# Variants of a minibinder against Arabidopsis ribosomal protein uL6

The starting design was a helical minibinder of 92 residues, set against the large ribosomal subunit protein uL6z/uL6y of Arabidopsis thaliana. None of these binders was made or assayed, and all structures and effects on binding are predictions.

Target sequence: MKTILSSETMDIPDSVTIKVHAKVIEVEGPRGKLVRDFKHLNLDFQLIKDPETGKKKLKIDSWFGTRKTSASIRTALSHVDNLISGVTRGFRYKMRFVYAHFPINASIGGDGKSIEIRNFLGEKKVRKVEMLDGVTIVRSEKVKDEIVLDGNDIELVSRSCALINQKCHVKKKDIRKFLDGIYVSEKSKIVEEE

Starting design: HHHHESEEERYEKFRKAFEELGEYMAELVEAGVEKITDALIEKLEKAAKRIFRKHGVSEEDLELFLDRFRIIANKLKNEGESFSFLASRFEQ

Structure prediction before any mutation:
Amino acid sequence: MKTILSSETMDIPDSVTIKVHAKVIEVEGPRGKLVRDFKHLNLDFQLIKDPETGKKKLKIDSWFGTRKTSASIRTALSHVDNLISGVTRGFRYKMRFVYAHFPINASIGGDGKSIEIRNFLGEKKVRKVEMLDGVTIVRSEKVKDEIVLDGNDIELVSRSCALINQKCHVKKKDIRKFLDGIYVSEKSKIVEEE
Amino acid sequence: HHHHESEEERYEKFRKAFEELGEYMAELVEAGVEKITDALIEKLEKAAKRIFRKHGVSEEDLELFLDRFRIIANKLKNEGESFSFLASRFEQ
Repeated sequence: MKTILSSETMDIPDSVTIKVHAKVIEVEGPRGKLVRDFKHLNLDFQLIKDPETGKKKLKIDSWFGTRKTSASIRTALSHVDNLISGVTRGFRYKMRFVYAHFPINASIGGDGKSIEIRNFLGEKKVRKVEMLDGVTIVRSEKVKDEIVLDGNDIELVSRSCALINQKCHVKKKDIRKFLDGIYVSEKSKIVEEE
Repeated sequence: HHHHESEEERYEKFRKAFEELGEYMAELVEAGVEKITDALIEKLEKAAKRIFRKHGVSEEDLELFLDRFRIIANKLKNEGESFSFLASRFEQ
């Protein structure tokens, strides 16, 4: 399916400033600033203002697109929405320690930028993971065997969680080591507003 | 070549059974199962036995898996975790 013009818009909250420079989107809000490069997409980004309400909007256009163009527009909107959510509310991912016989011992660096994992499957080796830029990690105060990762950039928070999970992967073919690990259990916002 | 072939073959049988059990659990999640219950754990144990035996997993390896599965599933049940969280352990 081919179209002459595919277009979508999204509202920009008053608390957020967006700057468009070619295909580089800069989003600034109460929590800070994030930058996303969309140069790999064949899309046009435009800041517009509703003449009747004065509301700021972001418009994404694609000319002479195919059927995949709608998915690309939707993906770009989702990424921008995540940038807005990041600079306004932040992202909070929770992970749980899962083990059968050997409680996982974790210690978090004093700056909240690293975690050391011990006693995984009873092993003596220490598994250390550094948080990515802007991501902090703490132990949960309310829930046993839980860690909390906070950050403004969803990609960096999510990737930091993946690094922790992957650090506990079994490298040796030993069937006794399945299921144990540290896994994402909740994906939420730092500031929960309705 | 018992030692040569059996270790790799043993691992592969287990891996395939583990994957199929995970697919079964994913179907239950899509069918709307949300809560970990004693009845669900029993159902999953029966499915695991059927699936692991179908793939030729030894009874020793099956029992090792069931022991670990029971402990983890009951822990998550008692802590109020969702079935989808338990099921996701199988998506490695």

The binder covered two adjoining surfaces. From its first helix, Tyr11, Phe14 and Phe18 lay against a short helix and its flanking loops on the target, all touching target Phe178. From its fourth helix, Phe85 and Arg89 rested on the target strands that carry Val98 and Tyr183.

The binder's third helix spanned both surfaces, running from target Ile175 past Ala100 to Arg96, which formed salt bridges with binder Glu79 and Glu81. Each variant was compared with the best design up to that point, called the parent sequence.

## R68K

Binder Arg68, in the third helix, lay against target Ala100 and Arg176, gave a hydrogen bond to the Arg176 backbone and formed a salt bridge with Asp180. With lysine in its place, the design was predicted to bind far better, and this variant became the parent sequence.

Lys68 kept the salt bridge, the backbone hydrogen bond and the Ala100 contact. It also bonded to the backbone of target Phe178 and touched Leu179, while binder Tyr11 gained contact with target Asp174. The compact ammonium group probably fitted this loop more easily than the broad guanidinium of arginine, so relief of crowding may have mattered more than the added bond.

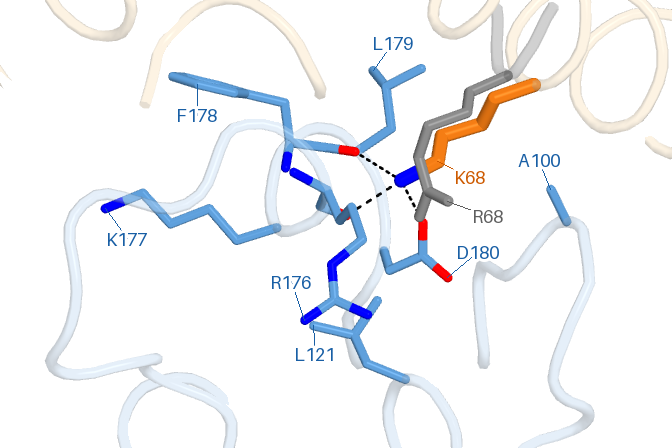
R68K among target residues including Ala100, Arg176, Phe178, Leu179 and Asp180, with the old side chain gray, the new one orange and the target's residues blue. Here and below, any dashes link polar atoms that lie close in one sampled model; the text counts only contacts that most of the models share.

## F69Y

Next along the third helix, Phe69 only grazed target Leu179. Changing it to tyrosine gave a variant predicted to bind far worse, and the edit was dropped.

Tyr69 had no consistent contact with the target, and binder Leu64 lost its contact with target Ile175. The added hydroxyl may have been hard to accommodate in the binder's own packing and so shifted the helix, though the contacts alone do not explain so large a loss.

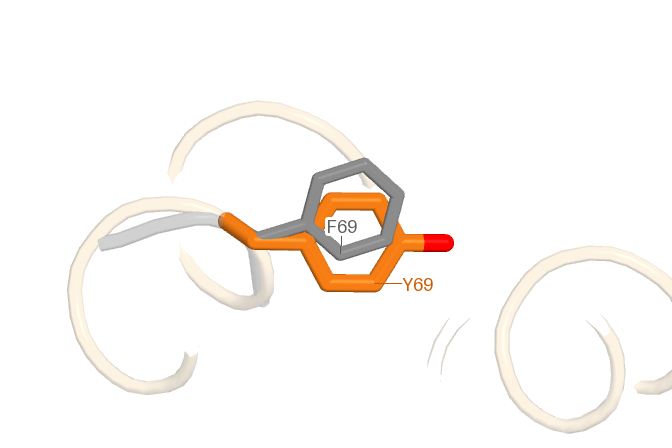
F69Y, with the parent binder superposed on the variant's pose and no target residue near enough to draw.

## I72L

Binder Ile72 sat at the middle of the interface, against target Val98, Tyr99, Ala100 and Leu179. The leucine variant was predicted to bind worse, so isoleucine stayed.

Leu72 reached Val98 and Leu179 but no longer Tyr99 or Ala100. Elsewhere, binder Glu8 came against target Lys173. Leucine matches isoleucine in size but branches one carbon farther from the backbone, which suggests that it placed its bulk where this site accepted it less well.

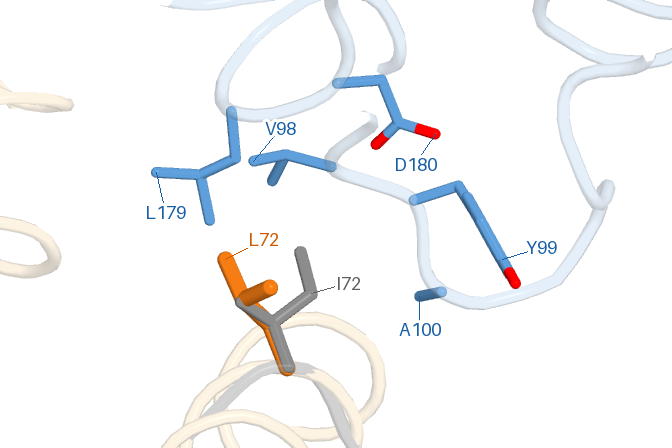
I72L beside target Val98, Tyr99, Ala100, Leu179 and Asp180.

## E91V

Glu91, in the loop at the binder's C-terminus, made no lasting contact with the target. Predicted binding was far worse with valine there, and the parent sequence was retained.

The variant could not be placed on the target with confidence, so no contacts explain the result. Swapping a charge for a greasy, branched side chain might have disturbed the end of the fourth helix.

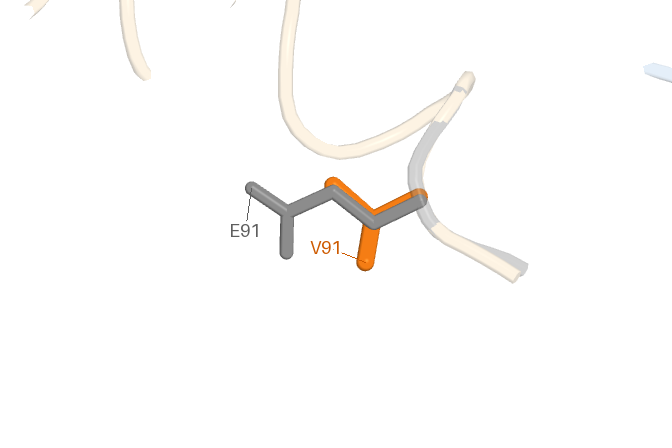
E91V, with the variant superposed on the parent's pose and no target residue within drawing range.

## I72R

This edit put a long, charged side chain where binder Ile72 met target Val98, Tyr99, Ala100 and Leu179. The variant was predicted to bind far worse and was set aside.

No reliable bound arrangement emerged. In the parent's pose, arginine would probably have had to shed water and squeeze into a largely nonpolar patch, paying for both its charge and its length.

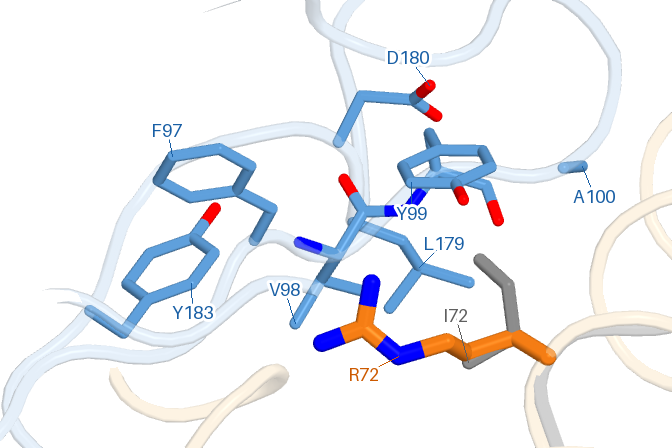
I72R superposed on the parent's pose, among target residues including Val98, Tyr99, Ala100, Leu179 and Tyr183.

## K68N

Binder Lys68 touched target Ala100 and Leu179, bonded to the backbones of Arg176 and Phe178, and paired with Asp180. With the shorter, neutral asparagine, the design was predicted to bind about as well. Lysine remained in the parent sequence.

Asn68 kept only the Ala100 contact. Binder Tyr11 lost target Asp174 and Lys177 but gained Lys172, and binder Ile71 reached target His101. Lysine's salt bridge and hydrogen bonds thus appeared dispensable, or were offset by these shifts. Since both lysine and asparagine fared better than arginine, a poor fit of arginine was the simplest reading of this position.

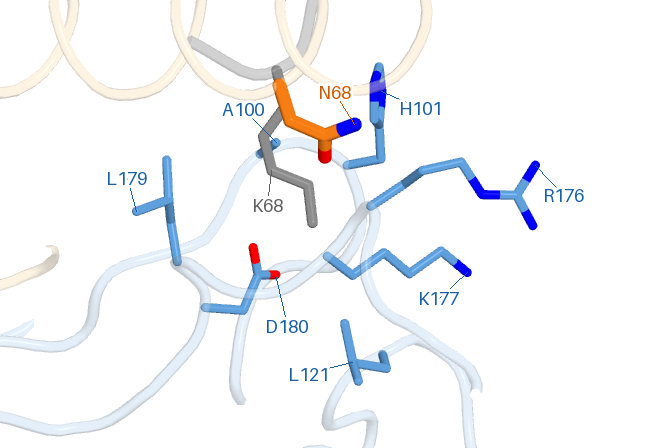
K68N with nearby target residues, including Ala100, His101, Arg176, Leu179 and Asp180.

## K75R

In the parent sequence, Lys75 of the third helix made only glancing contact with target Tyr99. Arginine preserved the charge, yet the variant was predicted to bind far worse and was not kept.

Its position on the target was uncertain, which left the cause open. The wider guanidinium group may have lacked room beside the target loop around Tyr99.

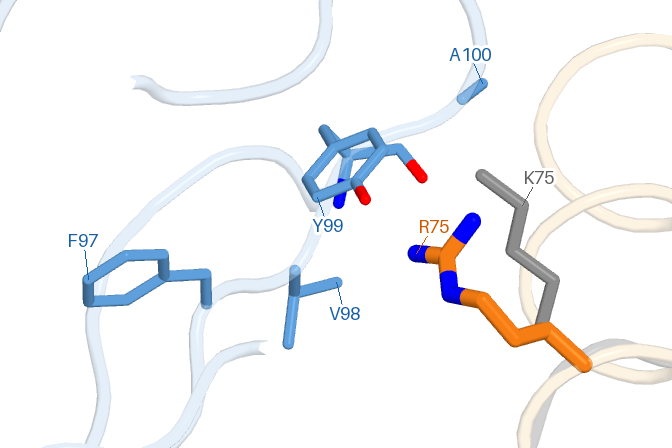
K75R superposed on the parent's pose, next to target Phe97, Val98, Tyr99 and Ala100.

## F14I

Phe14, in the binder's first helix, rested on target Ile175 and Phe178. Isoleucine left predicted binding essentially unchanged, and the edit was not carried forward.

Ile14 touched only Ile175, and binder Tyr11 lost its contacts with target Asp174 and Lys177. Across the interface, binder Lys75 settled against target Tyr99 and formed a salt bridge with Asp145, while binder Phe85 gained target Val184. Gains on one side may have balanced losses on the other.

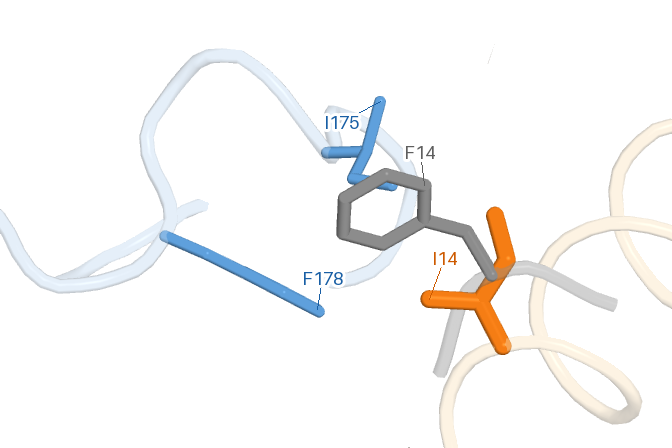
F14I beside target Ile175 and Phe178.

## I72W

Tryptophan replaced binder Ile72 at its contact with target Val98, Tyr99, Ala100 and Leu179. The result was predicted to bind far worse, leaving the parent sequence as it was.

The variant had no dependable placement on the target. The indole ring was probably too large for the space between the third helix and the target. As with leucine, hydrophobic character alone did not appear to be enough.

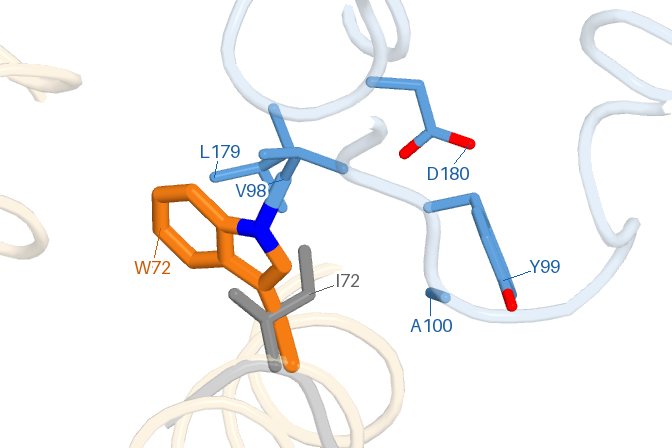
I72W with target Val98, Tyr99, Ala100, Leu179 and Asp180.

## R89L

In the parent sequence, Arg89 of the fourth helix leaned on target Tyr183 and formed no salt bridge with the target. The leucine variant was predicted to bind far better. It became the parent sequence, which now carried R68K/R89L.

Leu89 lay against both Val98 and Tyr183 of the target, and neighboring binder Phe85 extended its contacts to target Val184. Leucine likely covered this nonpolar strand surface without the cost of partly burying a charge, and it is also well suited to a helix.

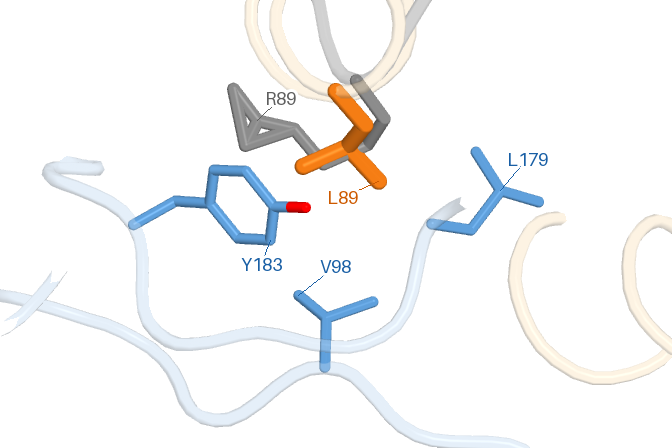
R89L next to target Val98, Leu179 and Tyr183.

## R10V

Binder Arg10, in the first helix, just brushed target Ile175. With valine, the design was predicted to bind neither better nor worse, and arginine was retained.

Val10 made no persistent contact with the target. This position at the rim seemed to contribute little with either side chain.

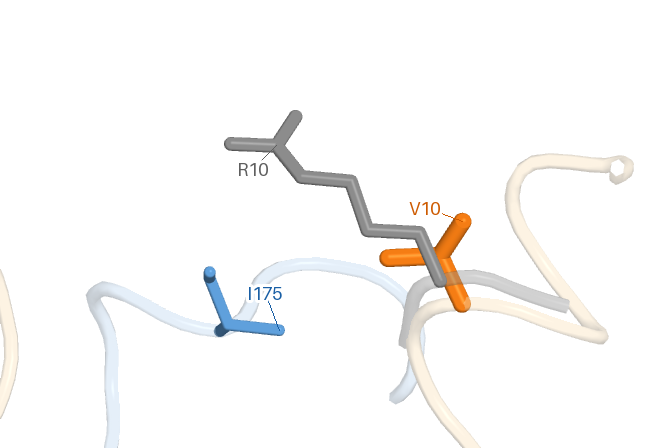
R10V near target Ile175.

## F69V

Here the ring of binder Phe69, in marginal contact with target Leu179, gave way to a small aliphatic side chain. Predicted binding stayed about level, so the parent sequence did not change.

Val69 also only skimmed Leu179. Taken with the tyrosine variant, which was made on an earlier parent, this suggested that the position tolerated a smaller nonpolar residue more readily than a larger, more polar one.

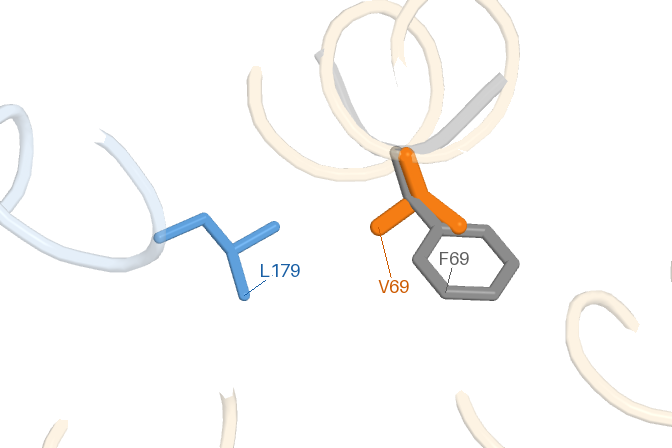
F69V near target Leu179.

## F85E

Phe85, in the binder's fourth helix, spread across target Arg96, Val98, Tyr183, Val184 and Ser185. Glutamate produced a variant predicted to bind far worse, and it was discarded.

Glu85 made only faint contact with Arg96 and Ser185, and no salt bridge with the arginine appeared. The likely cost was the loss of a broad aromatic surface over the strands, compounded by placing a charge near nonpolar side chains.

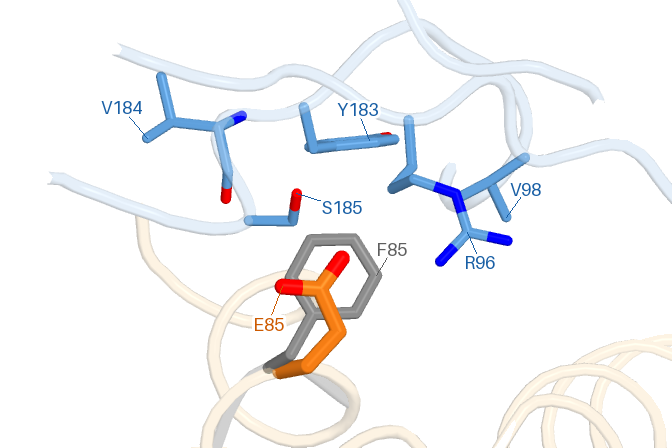
F85E with target Arg96, Val98, Tyr183, Val184 and Ser185.

## I72V

This edit trimmed one carbon from binder Ile72, which still touched target Val98, Tyr99, Ala100 and Leu179. The variant was predicted to bind much like the parent sequence, which kept its isoleucine.

Val72 contacted only Val98, so lost contacts alone were unlikely to explain the earlier leucine result. Valine and isoleucine both branch at the beta carbon, whereas leucine, arginine and tryptophan do not. A preference for a compact, beta-branched side chain would fit all the variants at this position.

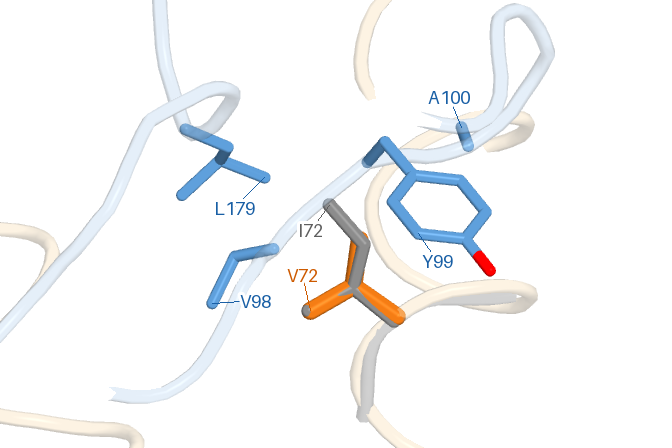
I72V beside target Val98, Tyr99, Ala100 and Leu179.

## E79Y

Glu79, at the end of the binder's third helix, formed a salt bridge with target Arg96. Tyrosine made no appreciable difference to predicted binding and was not adopted.

Tyr79 lay against Arg96 and formed a hydrogen bond with target Asp145. These contacts plausibly made up for the lost charge pair, particularly as binder Glu81 also offered Arg96 an acidic partner.

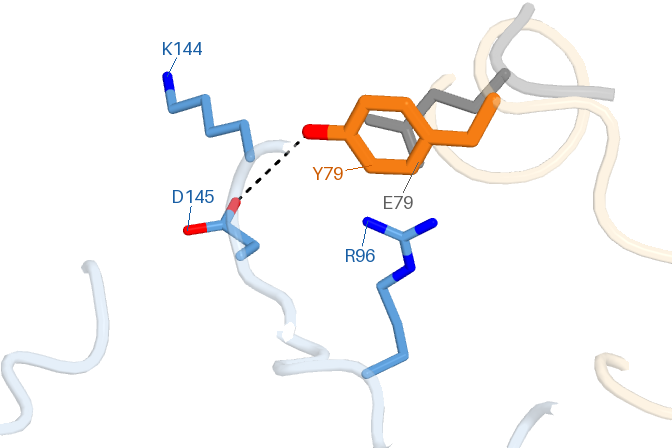
E79Y with target Arg96, Lys144 and Asp145.

## The final design and what the target wants

The best design in the series carried R68K/R89L. It was predicted to bind far better than the start, and its interface was modelled with confidence.

Final design: HHHHESEEERYEKFRKAFEELGEYMAELVEAGVEKITDALIEKLEKAAKRIFRKHGVSEEDLELFLDKFRIIANKLKNEGESFSFLASLFEQ

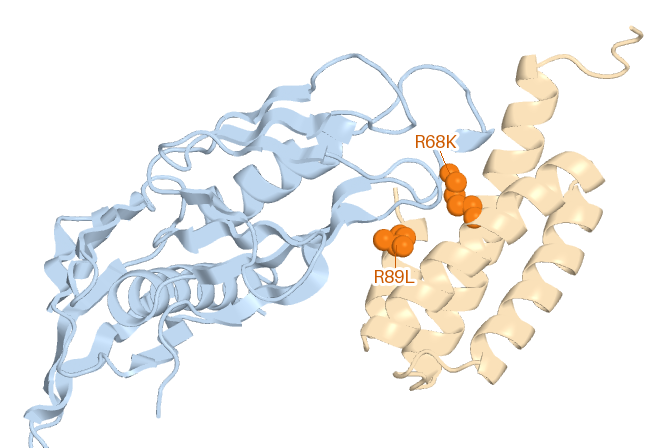
The whole final complex, with the target pale blue, the binder pale orange and the side chains changed by R68K/R89L as orange spheres.

The predictions favor a binder that covers target Val98, Leu179 and Tyr183 with closely fitting nonpolar side chains. On the binder, that means phenylalanine at 85, leucine at 89 and a compact, beta-branched isoleucine or valine at 72. Binder Tyr11, Phe14 and Phe18 cover the second surface around target Phe178, although isoleucine served equally at 14 and the other two were not varied.

Polar positions allow more choice. At binder position 68, lysine reaches target Asp180 and the nearby backbone, and asparagine did about as well. At 79, either glutamate or tyrosine can meet target Arg96.

The predictions disfavor charged residues on the nonpolar patch, as seen at binder positions 72, 85 and 89, along with leucine or tryptophan at 72 and arginine at 68 or 75. They also favor keeping phenylalanine or valine over tyrosine at 69, and glutamate over valine at 91, even though these positions have little or no contact with the target.